User: What surface does this nanobody cover on the lactococcin A immunity protein of Ligilactobacillus acidipiscis?

Target: MKRNKAAEDIAKDINSLLQDAITEDERTLLIAAKRRLDKKEYLPKIVGGLKGDLTPLATGRKLSPQVSKFYLKLLNSKYSDKGLGRGLFAVWGNSF

Starting nanobody: EVQLVESGGGLVQAGGSLRLSCVASGITDGLDNMAWYRQPPGNERDWVATIYEDDTYYADSVKGRFTVSRDNAKNTLYLQMNSLEPEDTATYYCWDEKRKIWGQGTLVTVSS

In silico complex, binder last:
């Protein structure tokens, strides 16, 4: 998946979620990610950070249904480092 | 200890304006991540606006009518509300994300 289309897709999803009934913690994390997207930061880093930020909420079963669906979308291989055009160690030196 | 106190609510006619304030006590590192929420009578608390560092974000229902801002010298968050509608009637709360605290709320009533 090309980075411009992936970034647009993620931004569209975030914009929609920000208008929905989501929790305050979810909203803050999504706003932070949107801010990074608007600044054109490196997309694999944005996605990796957002997944990392949402994982504690997912583990605690604290995600709203619509954010949970978005989180599962981010776990898809097309949004992984490989799917976004970088190797395993490009964004985070110690992946897992 | 940090406390948030909202003020500026009241009764206003449709089309009118109000400015809400949220004074934060006990904060020494600024108001970088703050928000306004509102709870209409008999309804859930809805997001209104967020200030995150230098950027602002709004619910679609208030875009173009409401402006969130802050004055770090006074530890105060503001919500300027223009072109008020009866549907804006609610108790308005400020929220500090860093500390996970709510203010006590200020009632805004918009009459037709």
């Amino acid at each position: 998946m090309k980075r411009n289309k992936a970034a647009e897709d993620i931004a569209k999803d975030i914009n929609s979620l920000l208008q929905d009934a989501i929790t305050e913690d979810e909203r803050t994390l999504l706003i932070a990610a949107k801010r990074r997207l608007d600044k054109k930061e490196y997309l694999p880093k944005i996605v990796g950070g957002l997944k990392g930020d949402l994982t504690p909420l997912a583990t605690g079963r604290k995600l709203s249904p619509q954010v949970s669906k978005f989180y599962l979308k981010l776990l898809n291989s097309k949004y992984s480092d490989k799917g976004l055009g970088r190797g395993l160690f490009a964004v985070w030196g110690n992946s897992f | 200890e940090v406390q948030l106190v909202e003020s500026g609510g009241g009764l206003v006619q449709a089309g009118g304006s109000l400015r809400l304030s949220c004074v934060a006590s006990g904060i020494t590192d600024g108001l970088d991540n703050m928000a306004w929420y509102r709870q209409p009578p008999g309804n859930e608390r809805d997001w209104v606006a967020t200030i995150y560092e230098d950027d602002t974000y709004y619910a679609d229902s208030v875009k173009g009518r409401f402006t969130v801002s802050r004055d770090n010298a006074k530890n105060t968050l503001y919500l300027q509300m223009n072109s008020l509608e009866p549907e804006d009637t609610a108790t308005y709360y400020c929220w500090d994300e860093k500390r996970k605290i709510w203010g006590q709320g200020t009632l805004v009533t918009v009459s037709s």

Expert: It covers a helical patch running from the target's Gln19, past the acidic Glu24 and Asp25, to Thr28, the hydrophobic Ile31 and the basic Lys34 and Arg35. Numbering is sequential along each chain, not by an antibody scheme. All structures and binding effects here are computed rather than measured. Each variant is built on the running best and compared with it, beginning with the starting nanobody.

User: What does Tyr57Asp do in the binder's CDR2?

Expert: It is predicted to weaken binding sharply. The tyrosine lies against the target's Ile31 and Lys34, and with aspartate no reliable pose emerges. A short, charged side chain is probably a poor cover for that hydrophobic surface.

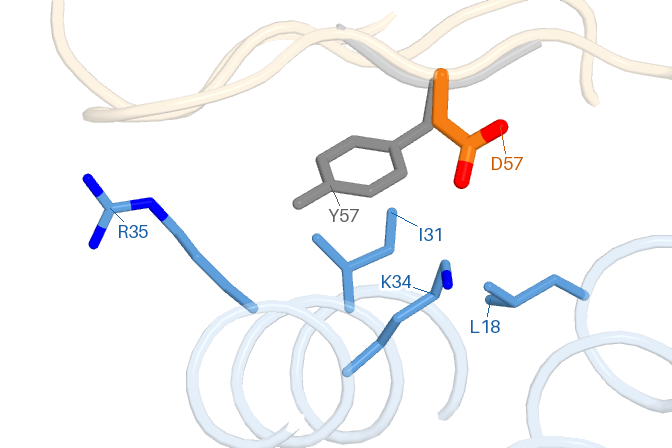
Tyr57Asp near the target's Ile31 and Lys34, with the old side chain gray, the new one orange and target residues blue. In every panel, a dashed line is a polar contact in that particular model; the text counts only contacts that most of the models share.

User: What about Asn33Arg in CDR1 with Tyr57Leu, Tyr58Arg and Ala59Tyr in CDR2?

Expert: Predicted binding is far weaker. The swaps alter the contact with the target's Ile31 and two residues beside its Gln19, including Tyr58, which makes a backbone hydrogen bond there. The complex becomes too uncertain to single out a cause.

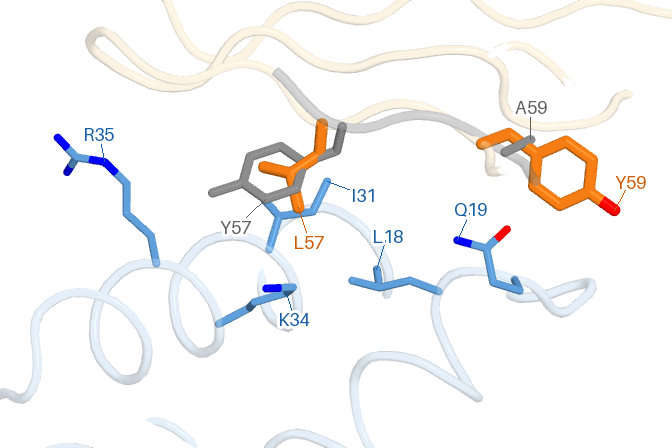
Tyr57Leu and Ala59Tyr with the target's Gln19, Ile31 and Lys34.

User: And Gly30Asp, Thr56Lys, Ala59His and Glu97Gly, spread over all three CDRs?

Expert: These are predicted to strengthen binding, and the variant becomes the running best. Where alanine only grazes the target's Gln19, His59 rests against it and hydrogen-bonds to its backbone. Gly97 gives up a hydrogen bond to the target's Thr28 but removes a negative charge near its Asp25. Either change could help, though neither is tested alone. Positions 30 and 56 make no lasting contact.

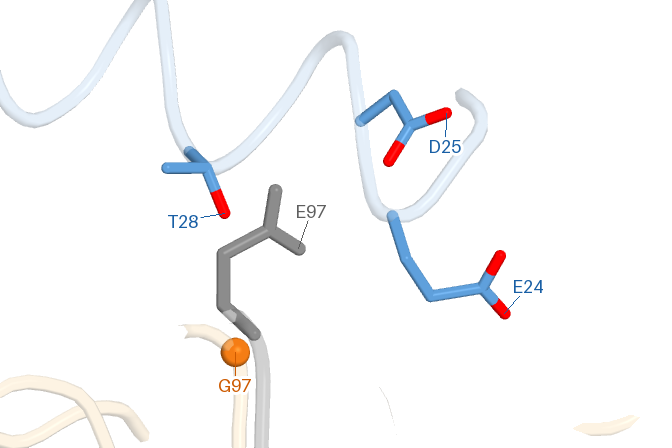
Glu97Gly beside the target's Glu24, Asp25 and Thr28.

User: How do Asn33Asp, Thr50Ser and Tyr52Phe fare?

Expert: They are predicted to weaken binding greatly, leaving no dependable pose. The binder's Thr50 and Tyr52 both meet the target's Ile31, and Tyr52 also covers its Ala32 and Arg35. Losing a methyl and a hydroxyl there may matter, as may the new charge near the target's Thr28.

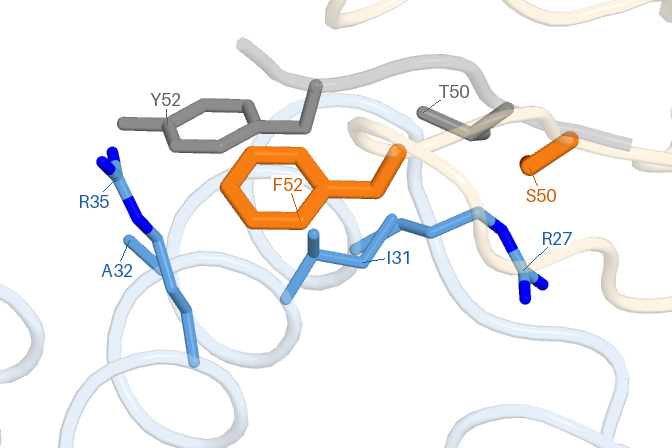
Tyr52Phe and Thr50Ser near the target's Ile31, Ala32 and Arg35.

User: What happens with Lys98Asp in CDR3?

Expert: Binding is predicted to weaken a great deal. Neither side chain holds a contact with the target, so the contacts offer no explanation.

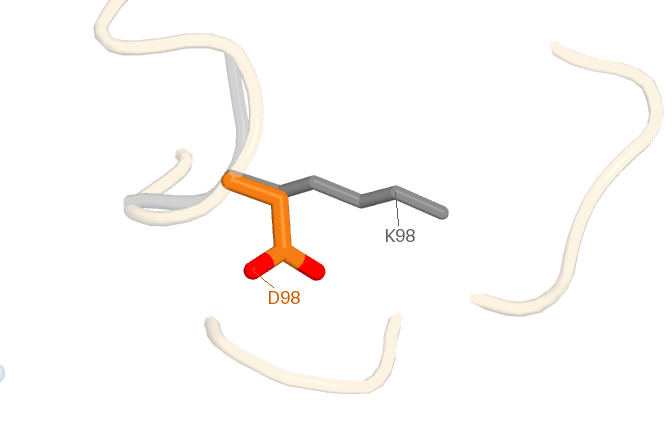
Lys98Asp, with no target residue close enough to draw.

User: And Tyr52Gly, Asp55Asn and Lys100Tyr?

Expert: The prediction is much weaker binding, with no settled pose. The binder loses its ring over the target's Ile31 and the charges for two salt bridges, Asp55 to the target's Arg35 and Lys100 to its Asp25. Any of these losses could contribute.

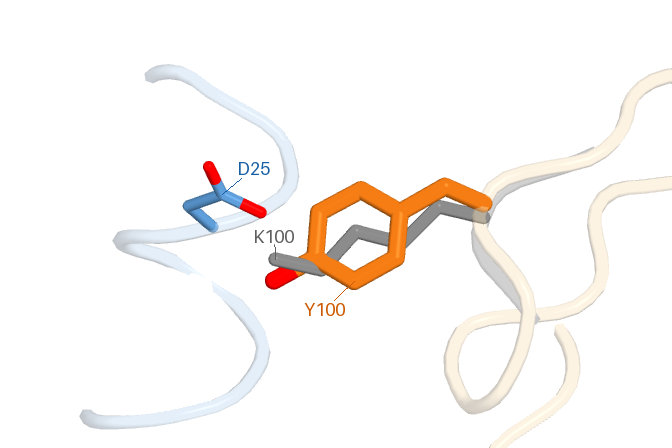
Lys100Tyr and the target's Asp25, with the variant overlaid on the earlier pose.

User: What about four CDR2 swaps, Thr50Val, Asp55Asn, Tyr57Thr and Tyr58Arg?

Expert: Together they are predicted to weaken binding severely, and the nanobody cannot be placed reliably. Two contacts with the target's Ile31 are altered, while the binder trades a negative charge for a positive one, which may suit the region around the target's Arg35 poorly.

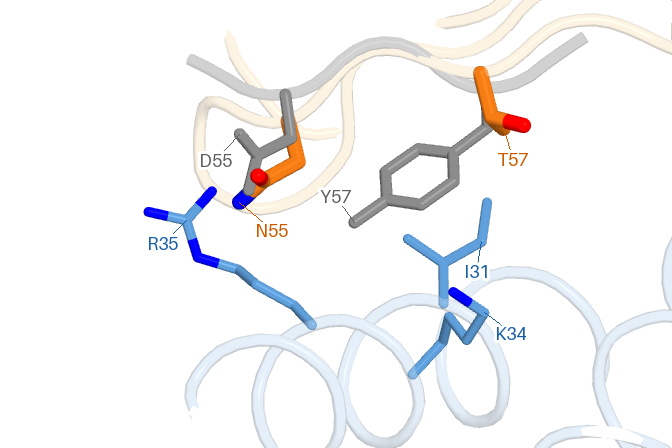
Tyr57Thr and Asp55Asn overlaid on the earlier pose, near the target's Ile31, Lys34 and Arg35.

User: What does Tyr58Gln do alone?

Expert: It is predicted to strengthen binding and joins the running best. Tyr58 makes a backbone hydrogen bond with the target's Gln19, whereas Gln58 only brushes that residue, so the contacts do not account for the gain.

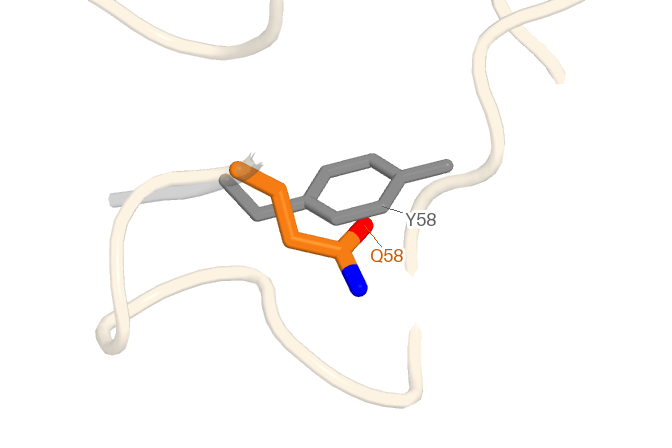
Tyr58Gln, with no target residue within drawing range.

User: How about Asp30Ser, Asn33Ile, His59Ala and Lys98Pro?

Expert: Modelled binding weakens steeply, and no trustworthy pose remains. Alanine cannot supply the hydrogen bonds that His59 makes with the target's Gln19. Isoleucine beside the target's Thr28, or proline stiffening CDR3, could also be responsible.

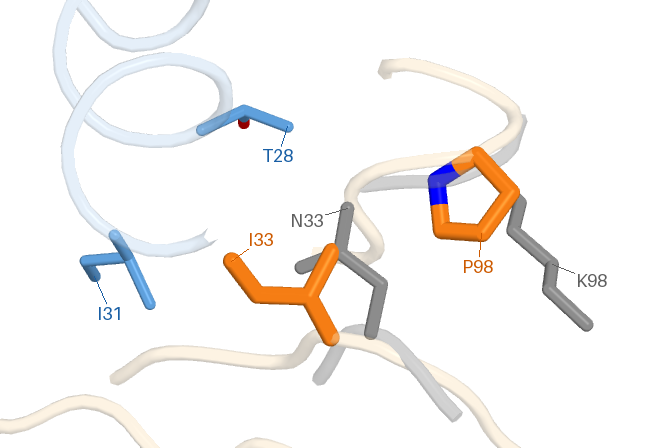
Asn33Ile and Lys98Pro with the target's Thr28 and Ile31.

User: And Asn33Gln by itself?

Expert: That swap is predicted to weaken binding markedly. Like asparagine, glutamine only skims the target's Thr28, and the binder's Glu53 even regains a salt bridge with the target's Arg35. The loss has no evident source in the contacts.

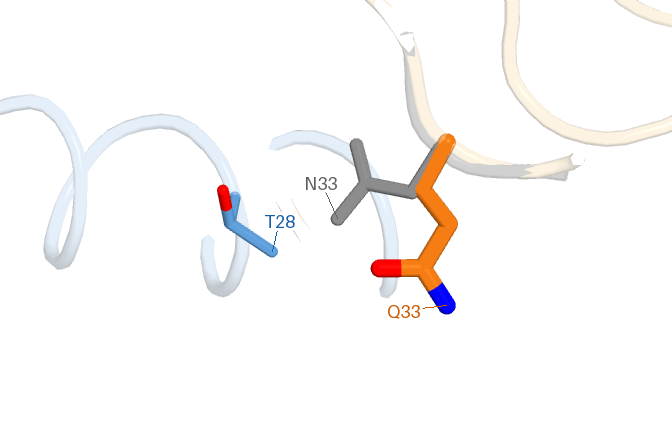
Asn33Gln beside the target's Thr28.

User: What if Asn33Gln comes with Asp29Ser and Met34Leu, also in CDR1?

Expert: This combination is predicted to strengthen binding, and all three are carried forward. Gln33 now hydrogen-bonds to the backbone of the target's Thr28 and nestles against Thr28 and Ile31. The binder's Trp47 also reaches Ile31, and the salt bridge from its Glu53 forms again. Positions 29 and 34 have no regular contact, so they may act by shaping the loop that presents glutamine.

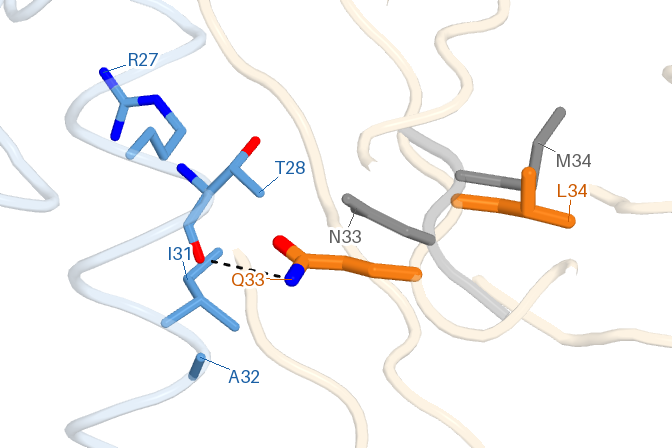
Asn33Gln and Met34Leu near the target's Arg27, Thr28, Ile31 and Ala32.

User: How does Tyr57Leu do on its own?

Expert: It is predicted to weaken binding. Tyrosine here spans the target's Ile31 and Arg35, while leucine meets Ile31 and Lys34. The binder's Asp54 gains a salt bridge to Arg35, but its Asp55 loses one to the target's Lys39, and its Trp47 leaves Ile31. Hydrophobicity alone seems not to replace the broad ring.

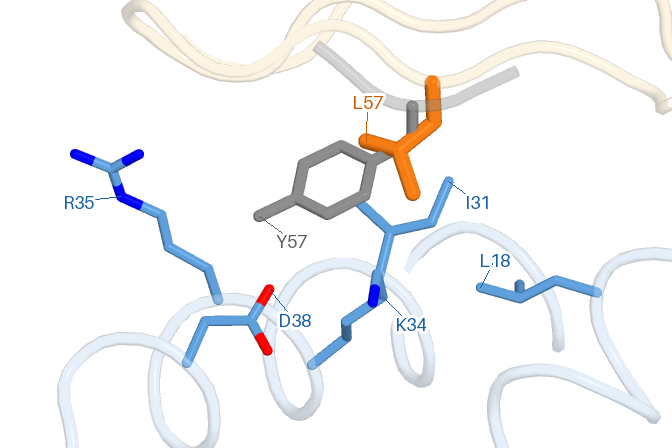
Tyr57Leu among the target's Ile31, Lys34 and Arg35.

User: What about Gln33Tyr, Gln58Tyr and His59Ala?

Expert: Far weaker binding is predicted, without a credible pose. The swaps remove two side chains that hydrogen-bond to the target's backbone, Gln33 at Thr28 and His59 at Gln19. Tyrosine may also be too bulky at position 33.

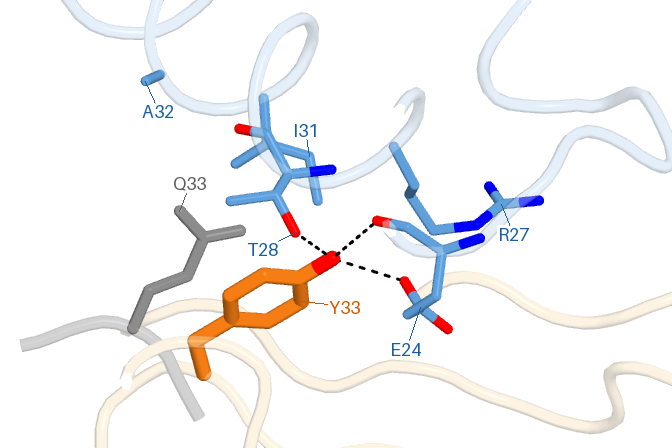
Gln33Tyr beside the target's Thr28, Ile31 and Ala32.

User: And Ser29Asp, Gln33Met and His59Ala?

Expert: This variant is predicted to weaken binding. Met33 fits against the target's Thr28, Ile31 and Ala32 but lacks glutamine's hydrogen bond. Ala59 scarcely reaches the target's Gln19, and the binder's Trp47 slips off Ile31. The lost polar contacts are a plausible cause, though the swaps cannot be separated.

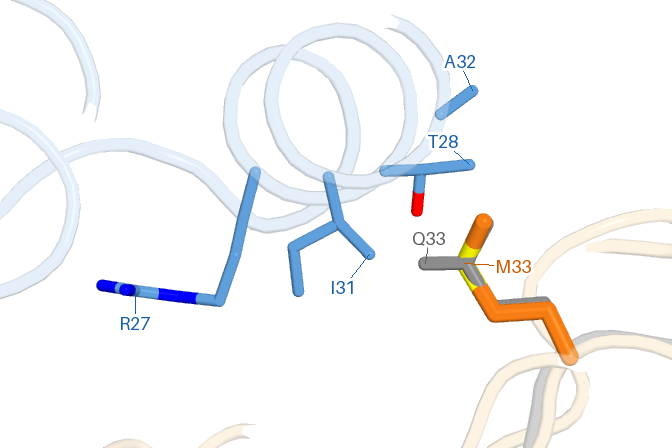
Gln33Met near the target's Thr28, Ile31 and Ala32.

User: What follows from His59Gln with Trp95Asn and Lys100Asn in CDR3?

Expert: They are predicted to weaken binding drastically. The old residues engage the target's Gln19, Glu24 and Asp25 respectively, and none of the replacements keeps a stable contact. The nanobody shifts, and its Trp47 loses the target's Ile31, perhaps because several supports vanish together.

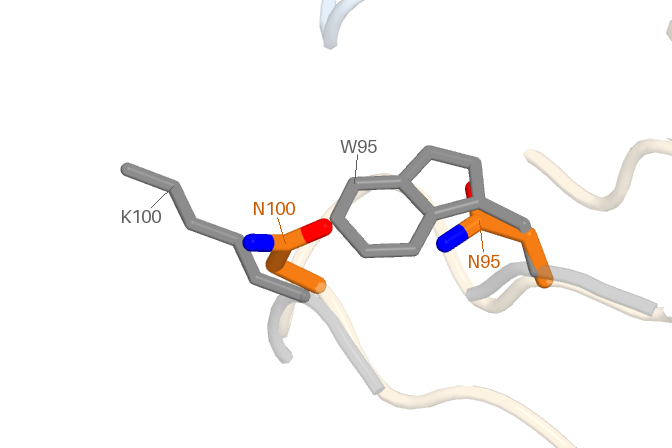
Trp95Asn and Lys100Asn, with the old binder overlaid on the new pose and no target residue close enough to draw.

User: And Arg99Asn in CDR3?

Expert: Predicted binding is essentially unchanged, so the running best stands. That fits a position where neither residue consistently touches the target.

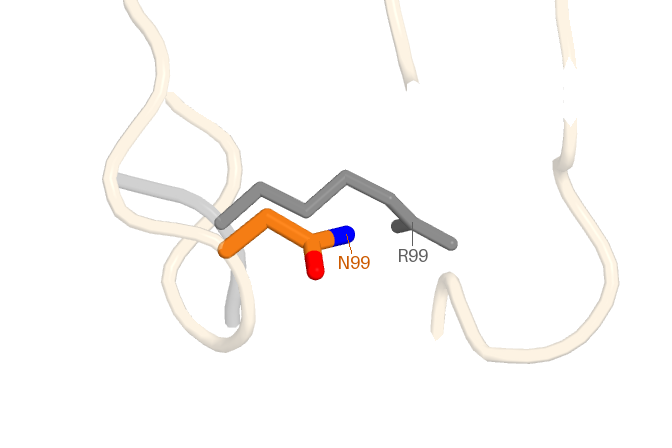
Arg99Asn, with no target residue near enough to show.

User: How do Gln33Gly, Thr50Ile and Gly97Pro fare?

Expert: Binding is predicted to weaken heavily, and the pose becomes uncertain. Glycine removes the side chain that grips the target's Thr28 and Ile31. Isoleucine may crowd Ile31, and proline may bend CDR3 unfavorably.

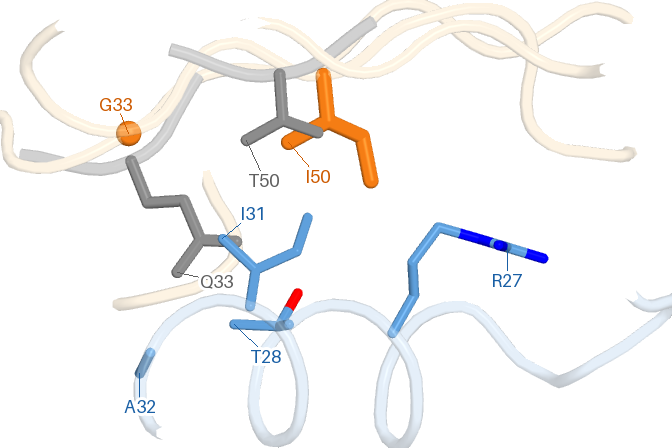
Gln33Gly and Thr50Ile with the target's Thr28 and Ile31.

User: What about Gln58Tyr, Lys98Asp and Arg99Asn?

Expert: The trio is predicted to strengthen binding and becomes the running best. Tyr58 recovers its backbone hydrogen bond with the target's Gln19, although the binder's His59 loses its bond to that residue's backbone and its Lys100 stops leaning on the target's Asp25. Positions 98 and 99 remain out of contact. Earlier, both Lys98Asp and removing Tyr58 point the other way, so their effects appear to depend on the surrounding sequence in ways the contacts leave unexplained.

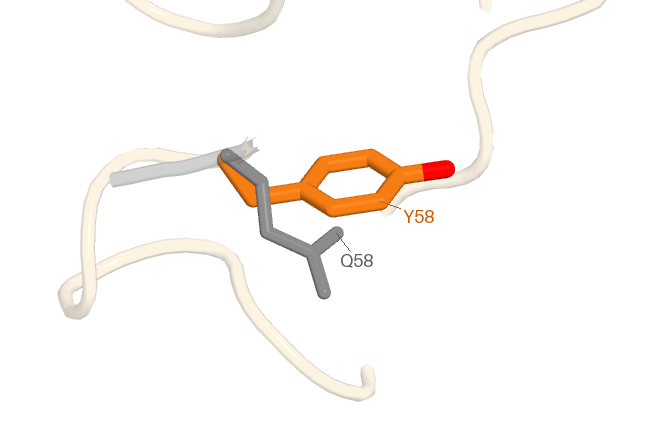
Gln58Tyr, with no target residue close enough to appear.

User: Which design is best overall, and what does this target want from a binder?

Expert: That last variant is best, with a confidently modelled interface and far stronger predicted binding than the start. It carries Asp29Ser, Gly30Asp, Asn33Gln, Met34Leu, Thr56Lys, Ala59His, Glu97Gly, Lys98Asp and Arg99Asn.

Its sequence: EVQLVESGGGLVQAGGSLRLSCVASGITSDLDQLAWYRQPPGNERDWVATIYEDDKYYHDSVKGRFTVSRDNAKNTLYLQMNSLEPEDTATYYCWDGDNKIWGQGTLVTVSS

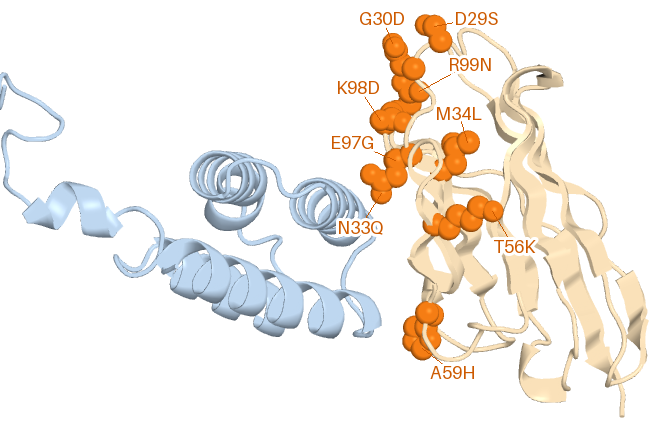
The whole final complex, with the target pale blue, the binder pale orange and side chains that differ from the start as orange spheres.

The predictions favor covering the target's Ile31 with the binder's Thr50, the rings of Tyr52 and Tyr57, and Gln33, which also hydrogen-bonds to the target's Thr28. That glutamine is favored only alongside Ser29 and Leu34. Acidic side chains at binder positions 53 and 55 suit the target's Arg35 and Lys39.

The binder's aromatic Tyr37, Trp95 and Trp102 lie against the target's Glu24, and its Trp47 against the target's Leu18 and Arg27. The binder's Tyr58 and Asp60 hold the target's Gln19 through backbone hydrogen bonds. His59 seems worth keeping, since every variant replacing it has weaker predicted binding, though it is never replaced alone.

The predictions argue against aspartate or leucine at binder position 57 and, more tentatively, against an acid at 97 near the target's Asp25, or stripping several rings and charges at once. They also caution against assuming that a swap behaves the same in every surrounding sequence.